# Mutational analysis of a minibinder against a DUF1801 protein

The target was a DUF1801 domain-containing protein from Microbacteriaceae.

Target sequence: MVEASSFERSNPMTDATTPVPASPDVDRYLAGLAPEQGGPLSRLCGGIRGIAPAGTIENIKWNGPNYALDGTDRVTLGIDPRGKVRVVMHRGVKIVDAEGFSFDDDTGLVRWAAADRGVITLPADEIDRHLASIVSLIDRWLRL

Starting binder sequence: MSLEKVFERTVKLRSGKTATVIAYKDPDNPKNMRYYHFKDNDSDKTGAIFISKSDFEDDDDELVFLAEVFL

All structures and binding outcomes described here were computed predictions, and none was measured.

## 1. R14M/E68R

R14M/E68R was strongly disfavored by the calculation relative to the starting design. Binder R14, in a loop, had formed a salt bridge with target D116, and binder E68, in the helix, another with target R117. The mutations removed both charge pairings, but the complex could not be modelled reliably, and their separate costs remained unknown.

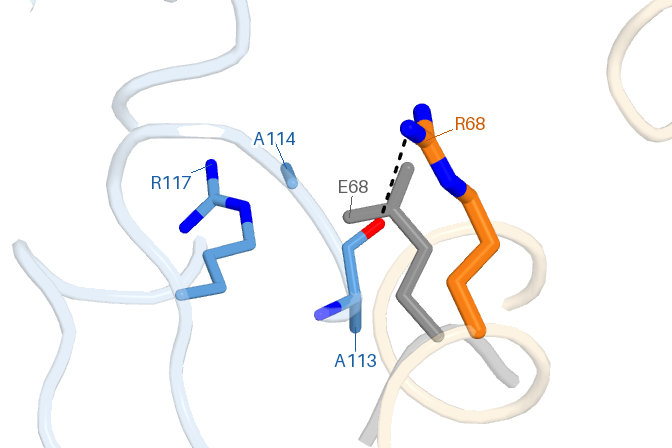
E68R near target A113, A114 and R117, with the old side chain gray, the new one orange and target residues blue. Throughout, dashed lines are the polar contacts of just the one model drawn; the description keeps to bonds found in a majority of the models.

## 2. E68A/V69I

Predicted affinity was lower for E68A/V69I than for the starting design. Binder I69 retained target V88 and also reached V119, but A68 lost the salt bridge to target R117 and a backbone hydrogen bond to R111. The added nonpolar contact apparently did not compensate.

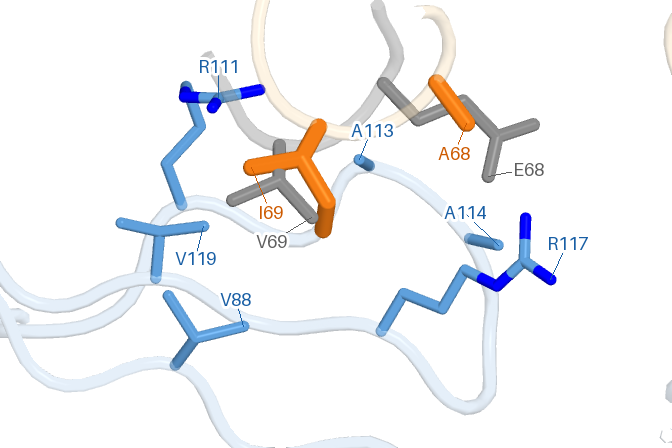
E68A/V69I beside target V88, R111, R117 and V119.

## 3. E62F/V64K

E62F/V64K was predicted to stabilize the complex and became the best design so far. Direct contacts of these helix residues explained little: F62 only grazed target W62 and V93, and K64 had no consistent partner. Elsewhere, binder R14 exchanged packing against target I95 for a hydrogen bond to its backbone and contacts with V96 and D97.

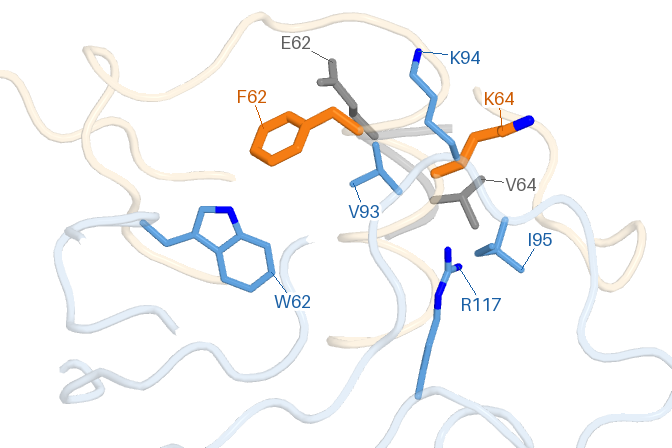
E62F/V64K with target W62, V93, I95 and R117.

## 4. F65W/F70Y

Adding F65W/F70Y to design 3 was predicted to weaken binding greatly. In the binder helix, F65 had nestled among target W62, H90, G92, V93 and R117, while F70 lay against R86 and V88. Both replacements added bulk and a polar group, and no dependable binding mode emerged.

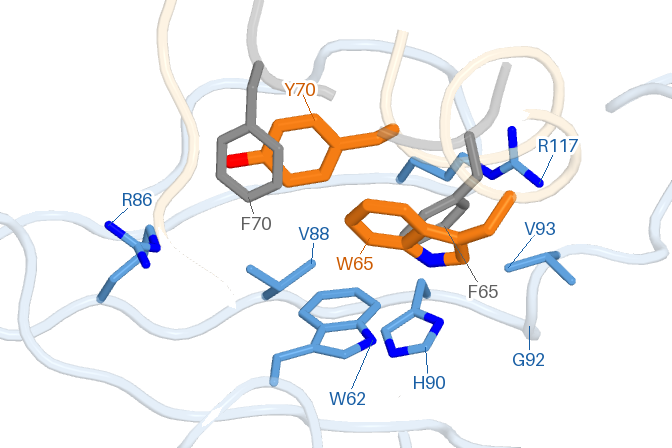
F65W/F70Y overlaid on the earlier pose, near target W62, R86, H90 and R117.

## 5. F65W

F65W alone was also strongly disfavored against design 3, leaving the binder's placement uncertain. With the surrounding binder sequence unchanged, the larger indole ring may have been difficult to accommodate.

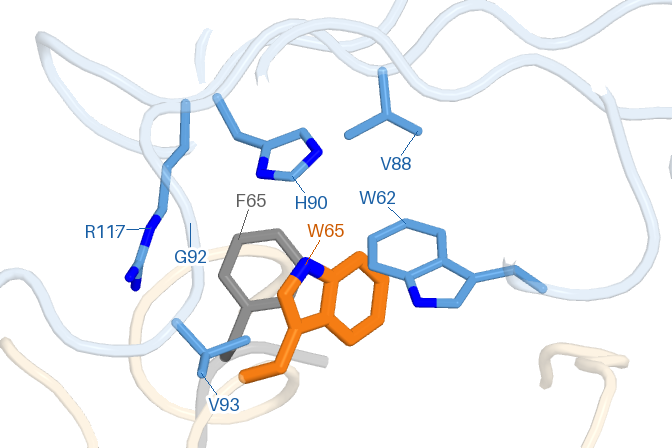
F65W superimposed on the earlier pose, among target W62, H90, V93 and R117.

## 6. S52Y

S52Y was predicted to bind far more weakly than design 3. Binder S52, in the fourth strand, had rested against target N63. Tyrosine may have crowded this spot, although no reliable model was available to confirm it.

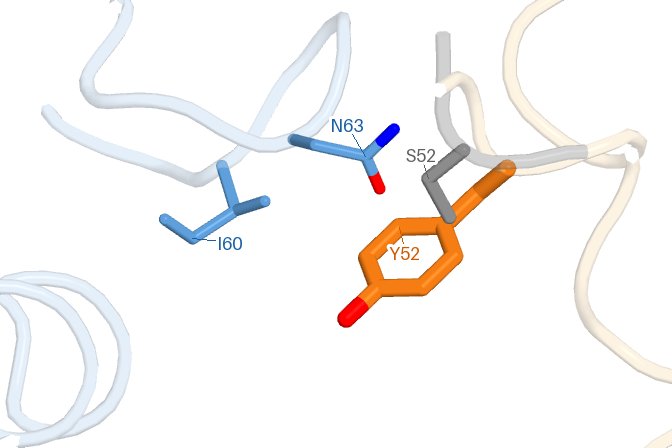
S52Y beside target I60 and N63.

## 7. S52T/F65L

The calculation disfavored S52T/F65L relative to design 3. Binder T52 only brushed target N63, and L65 kept target W62, V93 and R117 but lost H90 and G92. Leucine probably filled this site less completely than an aromatic ring, though either mutation could have contributed.

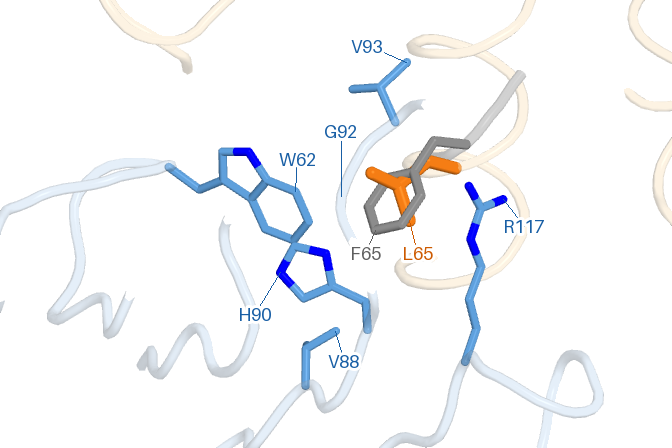
F65L among target W62, H90, G92, V93 and R117.

## 8. D44G

With D44G, predicted affinity fell far below that of design 3. This binder loop residue had made no lasting target contact, so the interface did not explain why the variant could not be placed reliably. Glycine may have made the loop too flexible.

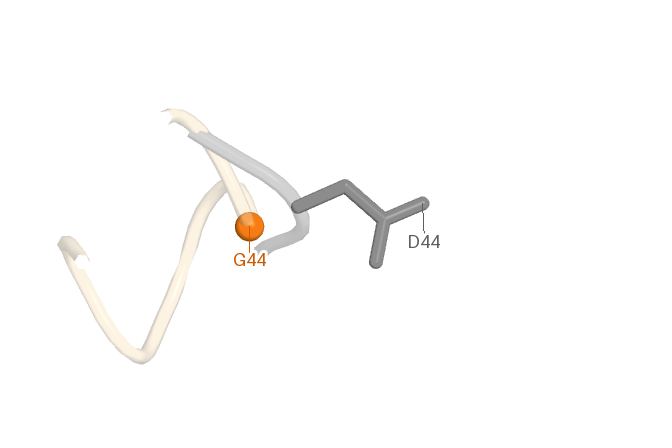
D44G overlaid on the earlier pose, with no target residue close enough to draw.

## 9. K64I/F65W

K64I/F65W was predicted to bind more tightly than design 3 and became the best design so far. Binder I64 lay against target I95, which lysine had not engaged, and W65 kept all the partners of F65. Binder R14 returned to packing against target I95 and added A114.

This design differed from design 5 only by K64I, so that mutation accounted for the reversal. A branched nonpolar neighbor plausibly anchored the helix in a position that could accept tryptophan.

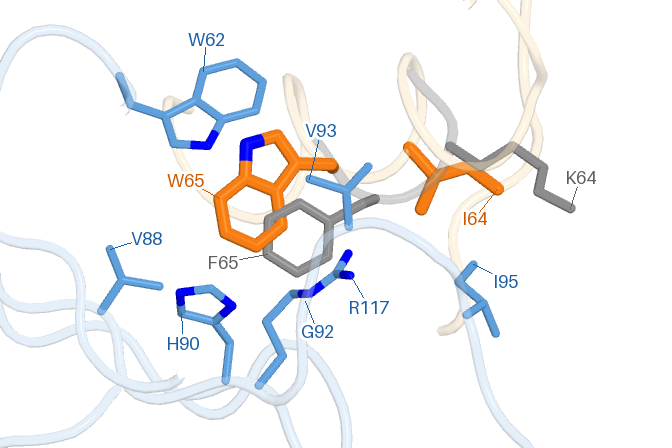
K64I/F65W with target W62, H90, V93, I95 and R117.

## 10. F50Y

F50Y raised predicted affinity over design 9 and was carried forward in the best design so far. Both residues at this fourth-strand position made a backbone hydrogen bond with target N63. The added hydroxyl gained no partner on the target, leaving the improvement unexplained by contacts.

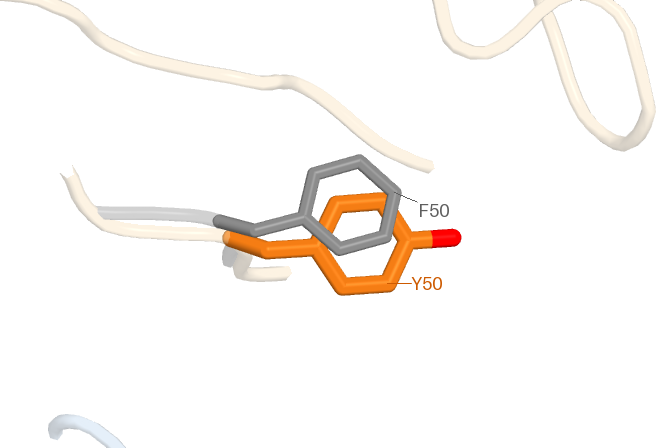
F50Y, with no target residue near enough to be shown.

## 11. I22T/F70Y

I22T/F70Y was predicted to destabilize the complex greatly compared with design 10. The binder shifted on the target, and its Y70 retained target R86 but lost W62. Binder position 22, in the second strand, had no stable target contact before or after, so any effect of threonine probably came through the fold.

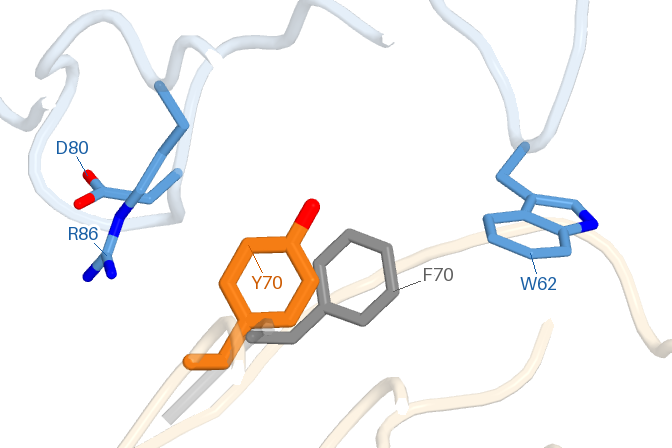
F70Y near target W62, D80 and R86.

## 12. D61E/W65Y

Against design 10, D61E/W65Y was strongly disfavored. Both helix positions kept their target partners, which offered little explanation. However, binder D59 lost its salt bridge to target K94, and binder I49 lost contact with target W62, suggesting an altered fit nearby.

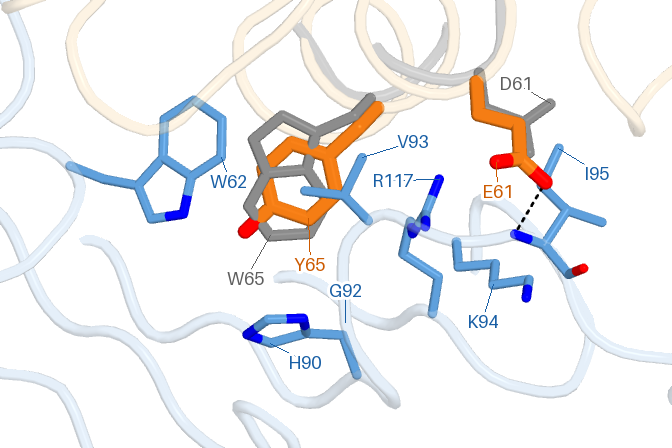
D61E/W65Y among target W62, H90, K94, I95 and R117.

## 13. I64V/L66V

Predicted affinity for I64V/L66V was far lower than for design 10. Binder V64 only skimmed target I95 and R117, V66 lost leucine's marginal contact with target W62, and the intervening W65 lost target G92. Shortening both flanking side chains may have loosened the seating of the helix.

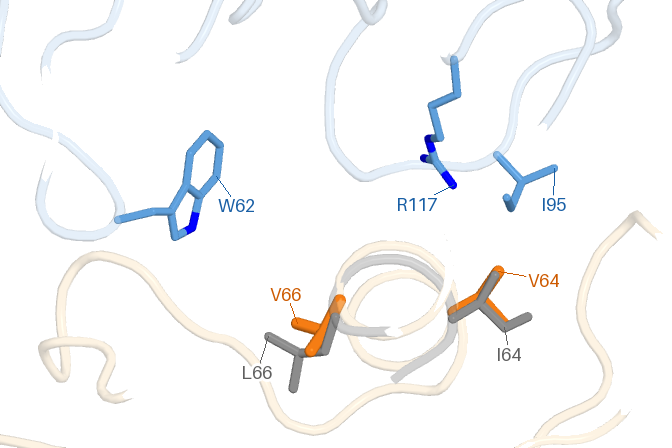
I64V/L66V beside target W62, I95 and R117.

## 14. F70Q/L71W

F70Q/L71W was predicted to bind much more weakly than design 10. Binder F70 had contacted target W62 and R86, whereas the terminal L71 scarcely reached target R111. Replacing the ring with polar glutamine was a plausible cause, but the bound arrangement was uncertain and the added terminal bulk could also have mattered.

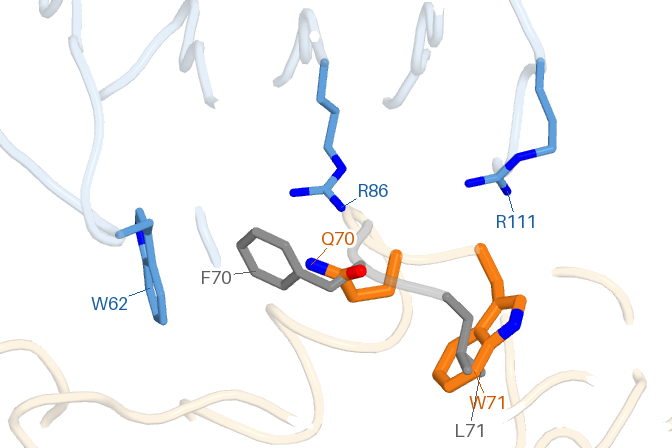
F70Q/L71W laid over the earlier pose, near target W62, R86 and R111.

## 15. R14K

The calculation strongly disfavored R14K relative to design 10 and gave no trustworthy complex. Binder R14 had paired with target D116 while lying against I95 and A114. Because lysine preserved the charge, arginine's reach and flat guanidinium group were probably important.

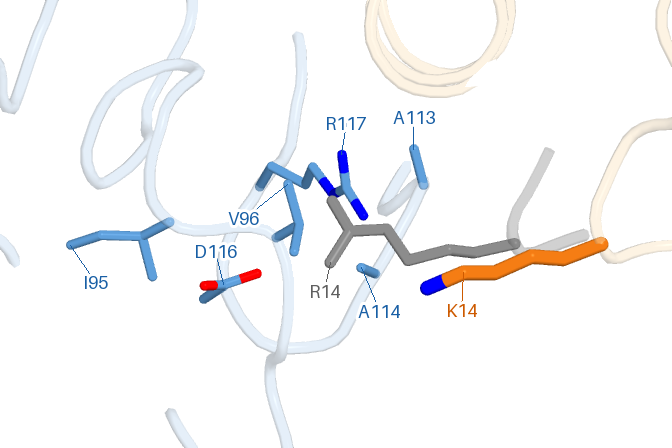
R14K near target I95, A114, D116 and R117.

## 16. D61I/L66A

D61I/L66A lowered predicted affinity relative to design 10. Binder D61 had contacted target K94 and I95 and hydrogen-bonded to the I95 backbone. Isoleucine, whose side chain cannot form that bond, met target V93 and V96 instead, while binder A66 fell short of target W62. The new nonpolar contacts seemingly did not offset these losses.

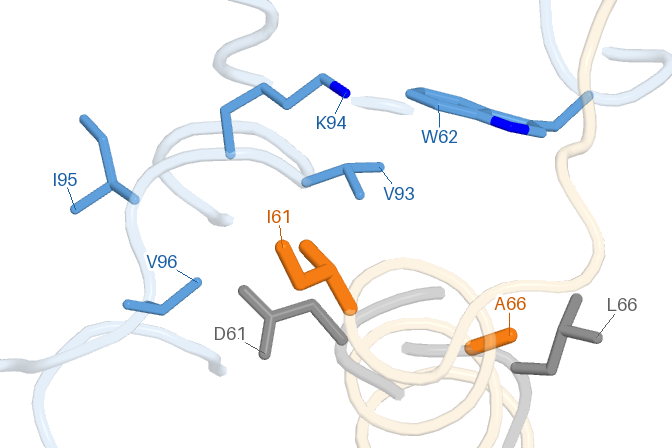
D61I/L66A with target W62, V93, K94, I95 and V96.

## 17. R14A/D61L

R14A/D61L was predicted to destabilize the design 10 complex severely. The mutations removed the binder side chains that had bonded to target D116 and the I95 backbone. Losing these polar anchors may explain why no binding orientation could be assigned with confidence.

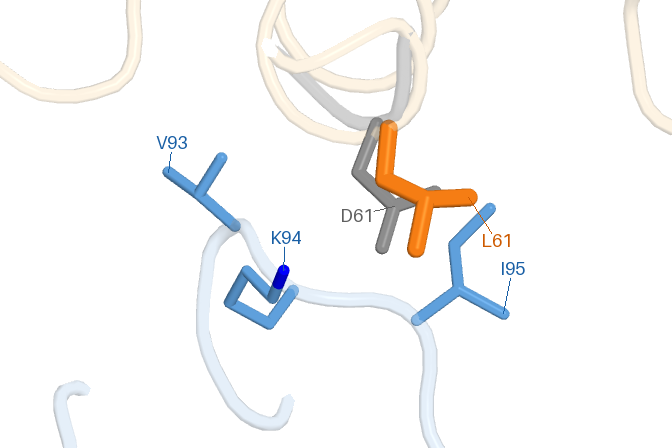
D61L superimposed on the earlier pose, beside target V93, K94 and I95.

## 18. K25L

K25L had far lower predicted affinity than design 10. Neither residue at this second-strand position engaged the target consistently, yet binder I49, D59 and W65 lost interactions with target W62, K94 and G92, respectively. The effect was presumably transmitted through the binder's structure.

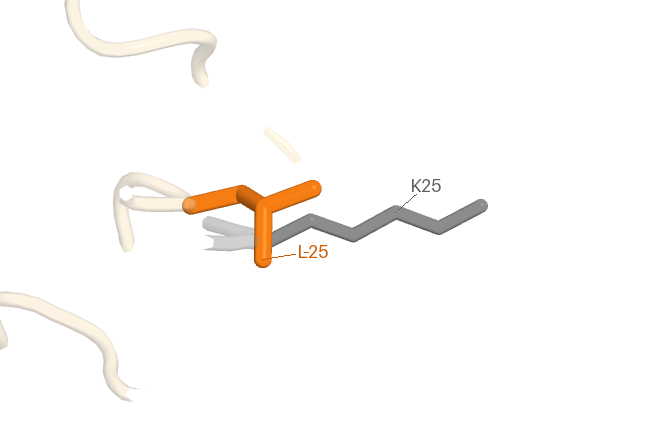
K25L, with no target residue within drawing range.

## 19. D61H/I64V

D61H/I64V was heavily disfavored compared with design 10, and its bound position remained unresolved. Both original binder residues had contacted target I95, so exchanging the carboxylate for a ring while shortening isoleucine may have undermined the hold on that loop.

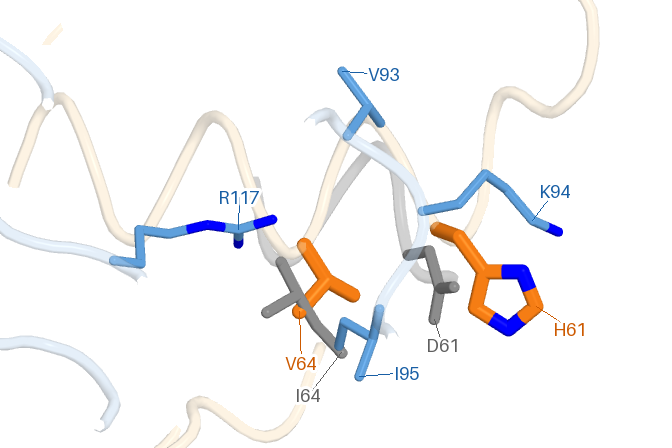
D61H/I64V overlaid on the earlier pose, near target V93, K94, I95 and R117.

## Requirements of the target

Design 10 was the best overall and was predicted to bind far more tightly than the starting design. It carried F50Y/E62F/V64I/F65W relative to the start, and its interface was modelled with confidence.

Final binder sequence: MSLEKVFERTVKLRSGKTATVIAYKDPDNPKNMRYYHFKDNDSDKTGAIYISKSDFEDDDDFLIWLAEVFL

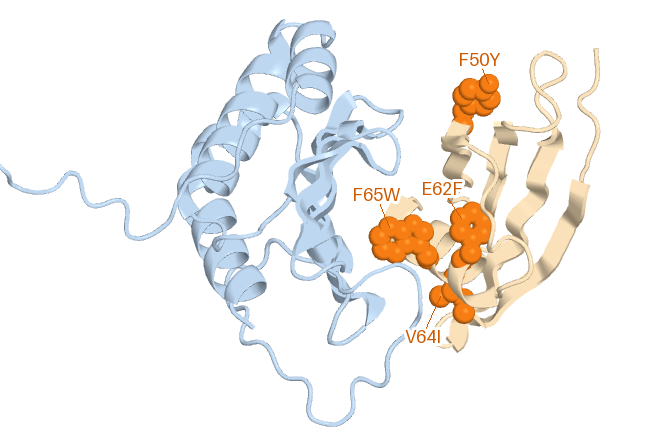
The final complex, with the target pale blue, the binder pale orange and side chains differing from the start shown as orange spheres.

The predictions favored a binder helix with a broad nonpolar face. At its center, W65 occupied the site formed by target W62, H90, G92, V93 and R117, but was favored only alongside I64, which met target I95. Binder F62, introduced as part of a pair, lay against target W62 and V93, binder V69 against target V88, and binder F70 against target W62 and R86. In the fourth strand, binder I49 and I51 also contacted target W62, and tyrosine was preferred at position 50.

Around this face, the favored designs retained polar anchors: arginine at binder position 14 for target D116, aspartate at 61 for the target I95 backbone, and glutamate at 68 for target R117. Only the arginine was tested alone.

The predictions argued against lysine at binder position 14, tyrosine at 52 and, on the evidence of paired mutations, shorter side chains flanking W65 or more polar ones at 70. They also disfavored glycine at 44 and leucine at 25, even though neither position engaged the target steadily.